Designing a nanobody against a DUF3168 domain-containing protein

The target is a DUF3168 domain-containing protein from Bacillota: MINKVYSILKALNIPVKYMLRPELNSKNKIVASYHFFSEGYETYGDGKGKEFGGSLQVDIFSTVDYTSIVDQTMFLLESNGFRLADSRDSFDSLNANTQYYQKTMVFNYIESGVQNGSKN

The starting nanobody, numbered sequentially along its chain: EVQLQESGGGLVQAGGSLRLSCAASGSISRYDILGWYRQAPGKQREVVAVIYSDGTTIYVDSVKGRFTISRDNAKNTVYLQMNSLKPEDTAVYYCNVGDEDADEPAEWGKGTLVTVSS

Computed backbone of the complex, before any changes:
Amino acid sequence: MINKVYSILKALNIPVKYMLRPELNSKNKIVASYHFFSEGYETYGDGKGKEFGGSLQVDIFSTVDYTSIVDQTMFLLESNGFRLADSRDSFDSLNANTQYYQKTMVFNYIESGVQNGSKN
Amino acid sequence: EVQLQESGGGLVQAGGSLRLSCAASGSISRYDILGWYRQAPGKQREVVAVIYSDGTTIYVDSVKGRFTISRDNAKNTVYLQMNSLKPEDTAVYYCNVGDEDADEPAEWGKGTLVTVSS
């Protein structure tokens, strides 16, 4: 799943890292980070067996207008079987003179509904 | 670093067709993602179509059924077949790739201008 989400998010053509935030600077004004939580097996439907799933969090960090990147992130992930469950904006300081915006998006997924990303 | 050169743009009437080409300076078979993007005047660049290494394709809703992305690994070329063109498709079109070593985004080419007249 780590490699699959990474492959999906590469289409944004911005720096993307698993668990870590890429450096925001004058060259890289929009960056992304992602991680997983609440992973496990759930029984779905009329007991057809358990399906592995969880939640994906994607954070977009930006010093500029990020509206298009946020829309593209939702499009790319939803086109690959992730379902948006929550999103929120926040604002923080990188240092005393630099502020950034953050969009946090949470997607739910079932592994069988997502293309296998481990073909590396 | 791979270099990308877009071509095939031009002036076309609404309802017409164009085929865009993206020639890469190296092998494209190593990339997980190949994509076409466009930037209309006064707008941000947006994804249009993506082809993944497993052959899966995705398209933004505004071009579904009209545009087809494809690849030719032997020629290191990505294509965008654009049919039933509309004036709102007028933009500079760019291709790009998902780098295997994803610490840095690939650089953009100059693009190719597509103008669709009514």
């Amino acid at each position: 799943m780590i490699n699959k989400v990474y492959s999906i998010l590469k289409a944004l053509n911005i720096p993307v890292k698993y668990m870590l935030r890429p450096e925001l600077n004058s060259k890289n004004k929009i960056v992304a980070s992602y991680h997983f939580f609440s992973e496990g097996y759930e029984t779905y439907g009329d007991g057809k067996g358990k399906e592995f799933g969880g939640s994906l969090q994607v954070d977009i960090f930006s010093t500029v207008d990020y509206t298009s990147i946020v829309d593209q992130t939702m499009f790319l992930l939803e086109s690959n079987g992730f379902r948006l469950a929550d999103s929120r904006d926040s604002f923080d300081s990188l240092n005393a003179n630099t502020q950034y915006y953050q969009k946090t998006m949470v997607f739910n997924y079932i592994e069988s509904g997502v293309q296998n990303g481990s073909k590396n | 670093e791979v270099q990308l050169q877009e071509s095939g743009g031009g002036l076309v009437q609404a309802g017409g067709s164009l085929r865009l080409s993206c020639a890469a300076s190296g092998s494209i078979s190593r990339y997980d993602i190949l994509g076409w993007y466009r930037q209309a005047p006064g707008k941000q660049r947006e994804v249009v179509a993506v082809i993944y290494s497993d052959g899966t394709t995705i398209y933004v809703d505004s071009v579904k059924g009209r545009f087809t992305i494809s690849r030719d690994n032997a020629k290191n070329t990505v294509y965008l077949q654009m049919n039933s063109l509309k004036p709102e498709d007028t933009a500079v079109y760019y291709c790009n790739v998902g780098d295997e070593d994803a610490d840095e985004p690939a650089e953009w080419g100059k693009g190719t201008l597509v103008t669709v007249s009514s």

Every structure and outcome here is computed, and no affinity has been measured.

We begin with glutamate in place of the binder's Ala102, in CDR3, whose contacts are unknown because the starting nanobody has no reliable pose. Is this design predicted to retain less affinity? Yes, it retains less. Its pose is also uncertain, so contacts offer no explanation, and the start remains our working design.

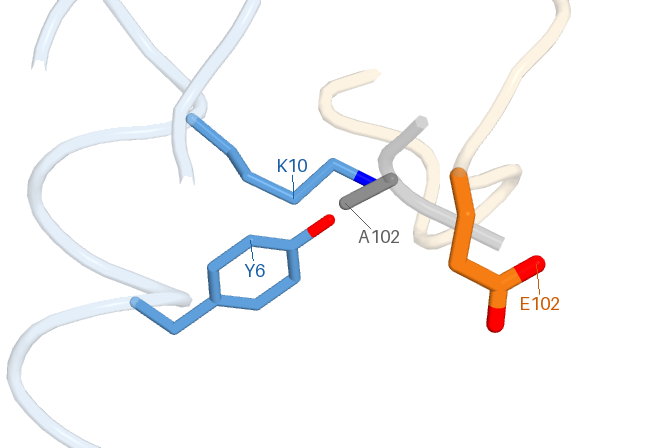
Glutamate in place of Ala102 near target Tyr6 and Lys10, with the old side chain gray, the new one orange and target residues blue. Each close-up shows one of several predicted models, with close polar atoms joined by dashes; a bond that most other predictions lack is treated as absent in the text.

Should isoleucine in place of Val97, another CDR3 residue with no known partners, keep, gain or lose binding? It is likely to lose binding. The placement stays too unsettled to say why.

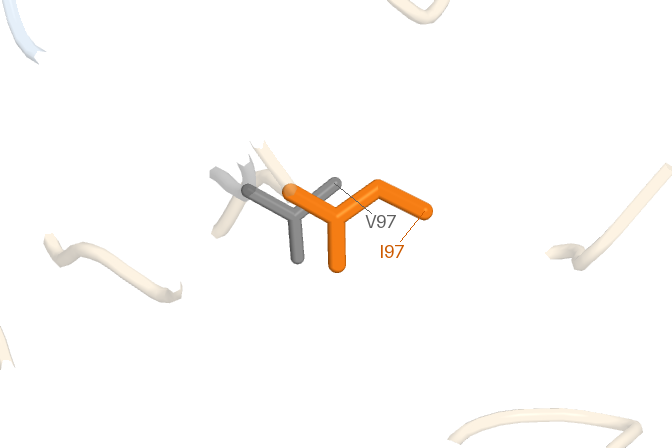
Isoleucine in place of Val97, with no target residue close enough to draw.

Gain, loss or no change from lysine in place of Asn96, also in CDR3 and without established contacts? A predicted loss. Again no dependable pose emerges to account for it.

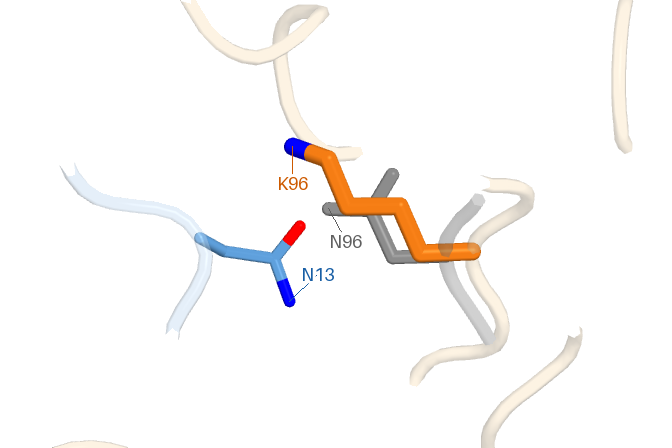
Lysine in place of Asn96, with target Asn13.

True or false: asparagine in place of Thr56, in CDR2 and with its contacts equally unknown, would cost binding. False; predicted binding improves, and this becomes the working design. The nanobody now settles into a pose, with Asn56 grazing target Asn116 and Gly117, though so light a touch hardly explains the gain.

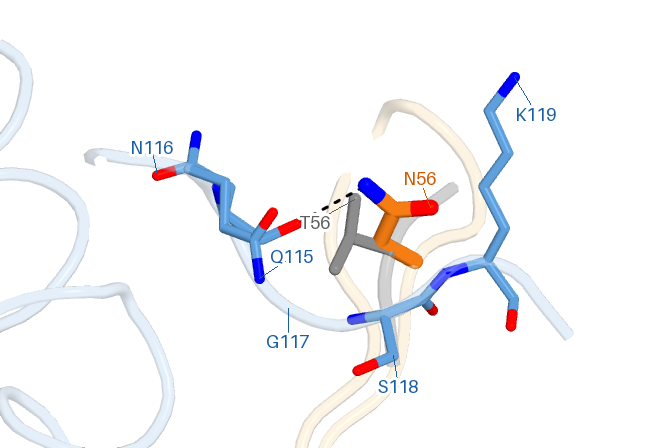
Asparagine in place of Thr56, with target residues Gln115 through Lys119.

Pro105, in CDR3, rests against the target's Asn13, Ile14 and Pro15. Would tyrosine in its place be worth keeping? No, predicted binding declines sharply. The pose becomes uncertain again, perhaps because this target loop suits proline's compact, rigid ring.

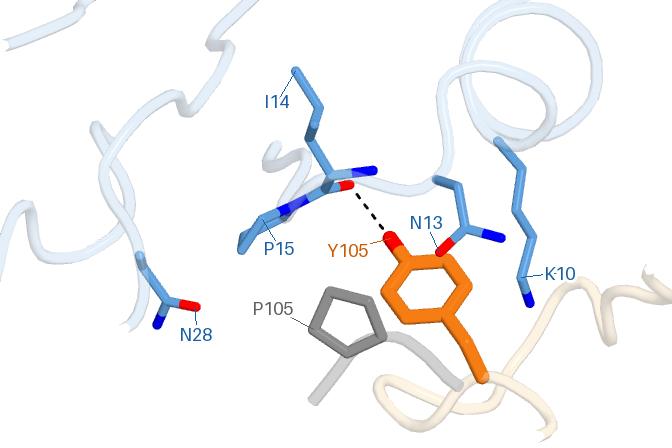
Tyrosine in place of Pro105, with target Asn13, Ile14 and Pro15.

Ile33, in CDR1, lies against Lys10 and Ala11 on a target helix. Does valine in its place leave less predicted affinity? No, it holds much more, and we carry it forward. Val33 keeps those partners and adds target Ser7, while the binder's Ile58 now packs on target Leu76. Being one carbon smaller probably lets it seat the helix more closely.

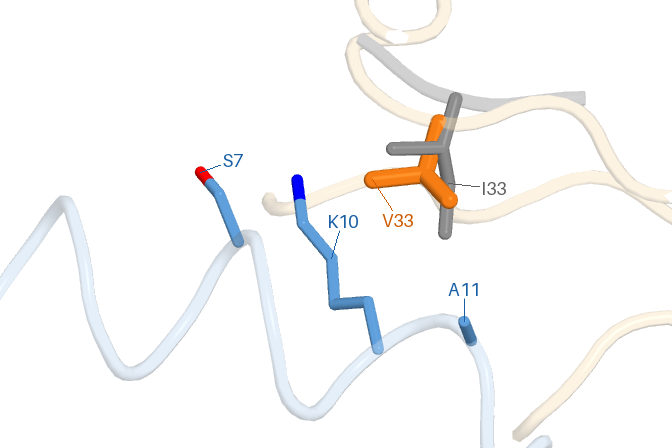
Valine in place of Ile33, with target Ser7, Lys10 and Ala11.

Tyr52, in CDR2, hydrogen-bonds to target Asn80. Do you expect tryptophan in its place to keep, gain or lose binding? It is likely to gain, and it joins the working design. Trp52 hydrogen-bonds to target Ser7, backbone included, and packs on target Ile8, Asn116 and Gly117. A broad ring that also donates a hydrogen bond seems to outweigh the loss of binder Asp32's salt bridge to target Lys10.

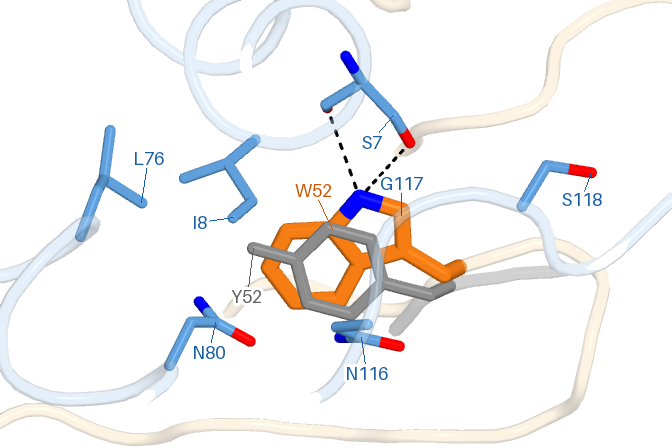
Tryptophan in place of Tyr52, with target Ser7, Ile8, Asn80, Asn116 and Gly117.

Now take leucine in place of Gly98, glutamate in place of Ala102 and glycine in place of Ala106, all in CDR3. Gly98 brushes target Lys10, Ala102 packs on target Lys17, and Ala106 has no steady partner. Gain, loss or no change? A predicted gain, and all three are carried forward. Leu98 packs on target Lys10 and Asn13, while the backbones of Glu102 and Gly106 hydrogen-bond to Lys10 and Asn13 respectively. The binder's Asn56 gains a hydrogen bond to target Asn80, and its Asp103 loses a salt bridge to target Lys17. The loop appears to resettle, but no single replacement can take the credit; Glu102 alone fared worse in the starting nanobody.

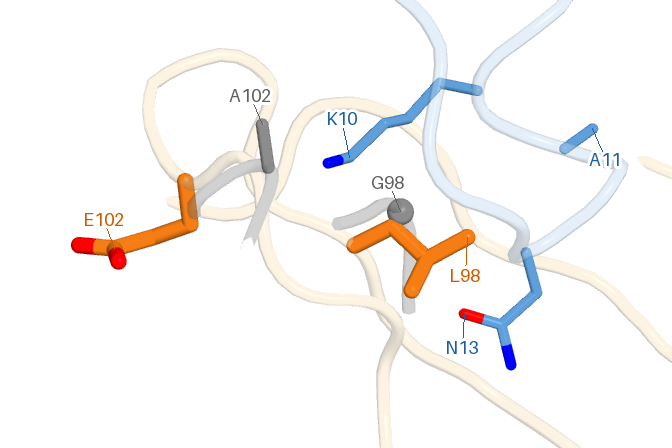
Leucine in place of Gly98 and glutamate in place of Ala102, with target Lys10, Ala11 and Asn13 and the old binder laid onto the new pose.

Leu98 and Glu102 make the contacts just described, and Asp103 only skims target Tyr6 and Lys10. True or false: glutamate in place of Leu98, aspartate in place of Glu102 and serine in place of Asp103 would together cost binding. True, the predicted loss is large. Glu98 still meets target Lys10 but leaves Asn13, and Asp102 and Ser103 only graze target Tyr6. Losing leucine's nonpolar packing may matter, though the effects cannot be separated.

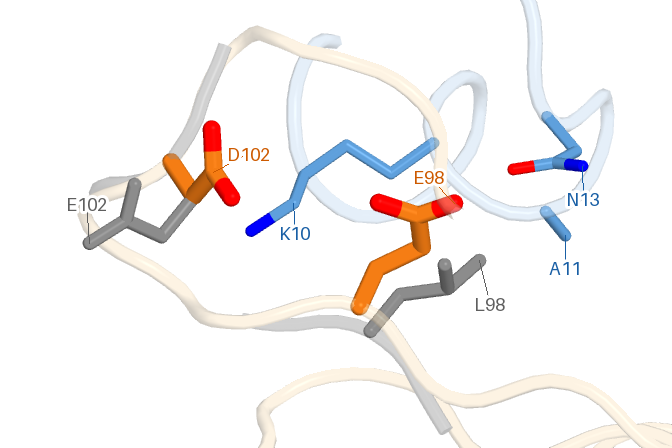
Glutamate in place of Leu98 and aspartate in place of Glu102, with target Lys10, Ala11 and Asn13.

Consider glutamine in place of each of Asp54, Asn56 and Leu98. Asp54, in CDR2, brushes target Asn116 and Gly117, Asn56 bonds to target Asn80, and Leu98 covers target Lys10 and Asn13. Would this design be worth adopting? No, predicted binding falls steeply. Each glutamine finds hydrogen bonds, respectively to target Ser118, to Asn80 and Asn116, and to Asn13. Yet the binder's Val33 leaves target Lys10 and its Ile58 leaves target Leu76, suggesting that the added polar contacts cannot pay for lost packing.

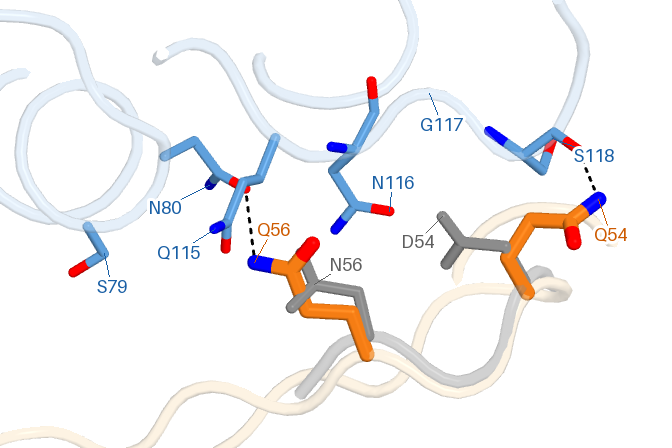
Glutamine in place of Asn56 and Asp54, with target Asn80, Asn116, Gly117 and Ser118.

Next come alanine in place of Asp32 in CDR1, arginine in place of Ser53 in CDR2 and aspartate in place of Glu100 in CDR3. Asp32 and Ser53 lightly touch target Lys119 and Gly117 respectively, while Glu100 packs on target Tyr6 and Ser7 and hydrogen-bonds to the serine. Is less affinity predicted? Yes, less. Ala32 grazes target Ser7, Arg53 finds no steady partner, and Asp100 keeps only target Tyr6. Aspartate may be too short to reach the serine, although it is not tested alone.

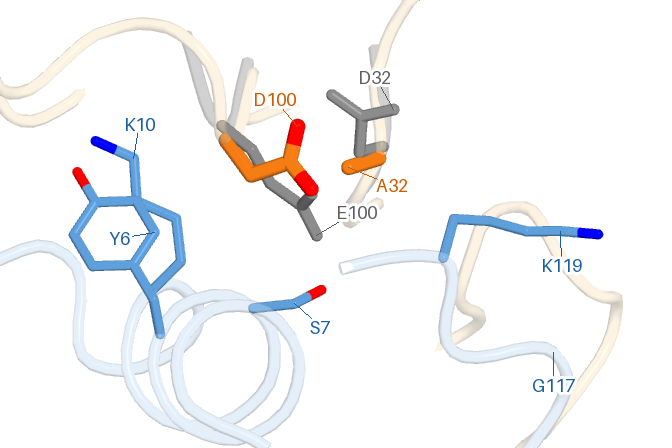
Aspartate in place of Glu100 and alanine in place of Asp32, with target Tyr6, Ser7, Gly117 and Lys119.

Return to Pro105, on the target's Asn13, Ile14 and Pro15. Should histidine in its place keep, gain or lose binding? It is likely to lose a great deal. His105 touches the same residues, but the binder's Glu100 comes away from target Tyr6 and Ser7. Proline may be holding the rest of CDR3 in shape.

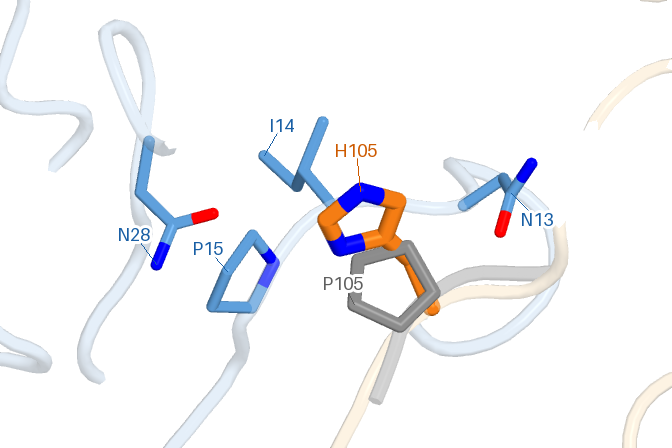
Histidine in place of Pro105, with target Asn13, Ile14 and Pro15.

Gain, loss or no change from glycine in place of Pro105, against that same target loop? A large predicted loss. Gly105 makes no lasting contact, and framework residues Gln44 and Arg45 give up hydrogen bonds to target Ser68 and Gln72. Since larger and smaller replacements both suffer, proline's shape and backbone restraint probably matter more than size alone.

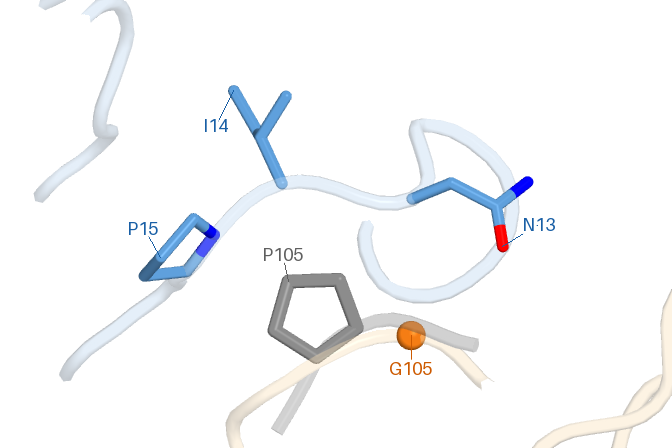
Glycine in place of Pro105, with target Asn13, Ile14 and Pro15.

Glu104, in CDR3, forms a salt bridge with target Lys27. True or false: aspartate in its place would cost binding. True, predicted binding drops. Asp104 merely brushes target Lys10. The charge is unchanged, so the likely problem is reach.

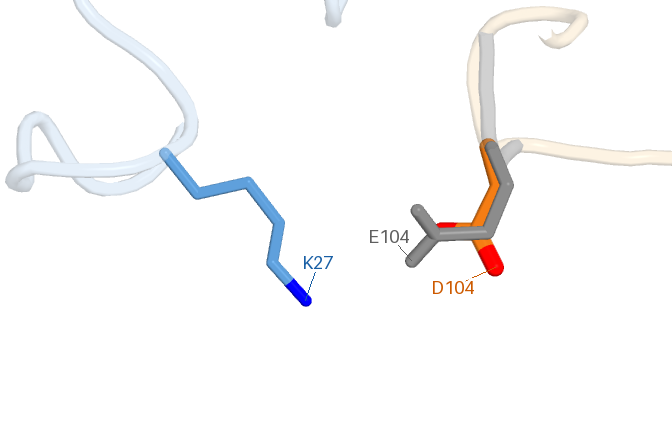
Aspartate in place of Glu104, with target Lys27.

Asp99, in CDR3, hydrogen-bonds through its backbone to target Lys10. Would serine in its place be worth keeping? Not especially; predicted binding barely changes, and the working design retains aspartate. Ser99 makes the same bond, presumably because it does not depend on the side chain.

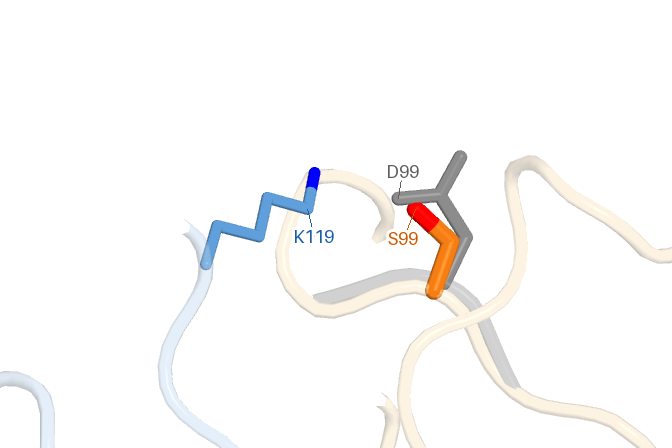
Serine in place of Asp99, with target Lys119.

Asp103 sits lightly against target Tyr6 and Lys10. Does tyrosine in its place leave less predicted affinity? Yes, far less. Tyr103 packs on target Tyr6, but the binder's Glu100 loses its contact with that ring and its bond to target Ser7, and Leu98 leaves target Asn13. The bulky newcomer seems to displace its neighbors.

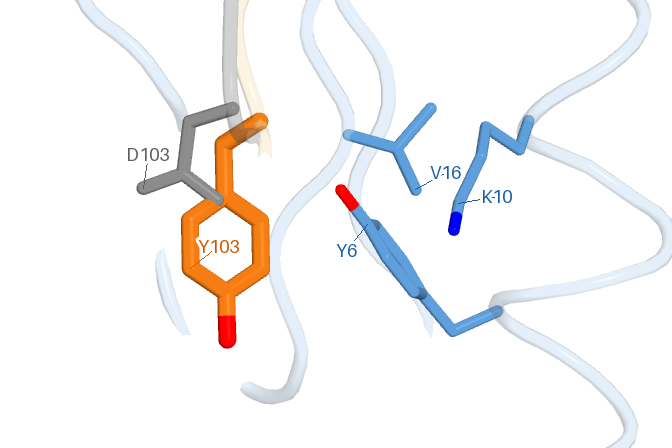
Tyrosine in place of Asp103, with target Tyr6, Lys10 and Val16.

Take alanine in place of Val50 and asparagine in place of Tyr59, both in CDR2, with glutamine in place of Glu100. Val50 packs on target Ala11, Tyr59 grazes target Phe75, and Glu100 holds target Tyr6 and Ser7. Should binding be kept, gained or lost? Much is likely to be lost. Ala50 has no steady contact, Asn59 still grazes the phenylalanine, and Gln100 keeps only the tyrosine. Lost packing and the missing serine bond may both contribute.

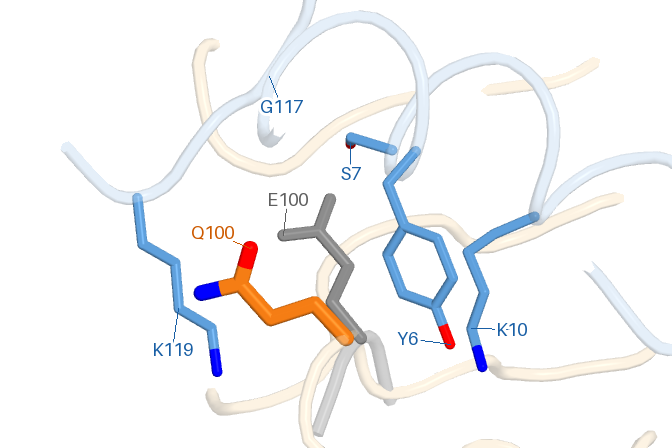
Glutamine in place of Glu100, with target Tyr6, Ser7 and Lys10.

The best design overall carries Val33, Trp52, Asn56, Leu98, Glu102 and Gly106, and has a confident modelled interface and far better predicted binding than the start: EVQLQESGGGLVQAGGSLRLSCAASGSISRYDVLGWYRQAPGKQREVVAVIWSDGNTIYVDSVKGRFTISRDNAKNTVYLQMNSLKPEDTAVYYCNVLDEDEDEPGEWGKGTLVTVSS

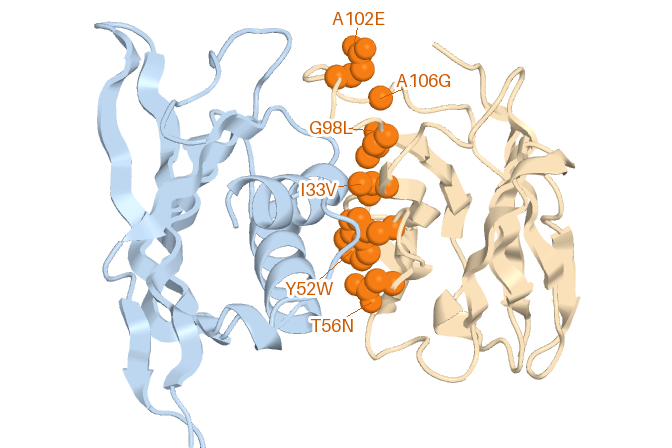
The whole final complex, with the target pale blue, the binder pale orange and side chains that differ from the start as orange spheres.

So what does this target want? Along its helix from Tyr6 to Ala11 and the adjoining loop, the predictions favor close packing: a compact valine at binder position 33, tryptophan at 52 and proline at 105. They also favor Glu104, long enough to reach target Lys27, and asparagine over threonine at 56, beside target Asn80. Val50, Leu98 and Glu100 look worth preserving, though they are changed only in groups.

The binder's backbone at 99, 102 and 106 bonds to target Lys10 and Asn13, and position 99 tolerates serine. On the target's other contacted helix, binder Gln44, Arg45 and Val47 supply hydrogen bonds at Ser68 and Gln72, while nonpolar Val47, Ile58 and Val60 cover Phe75; these positions are never varied. The predictions argue against replacing Pro105, shortening Glu104, putting a bulky ring at 103, or trading nonpolar packing for extra hydrogen bonds.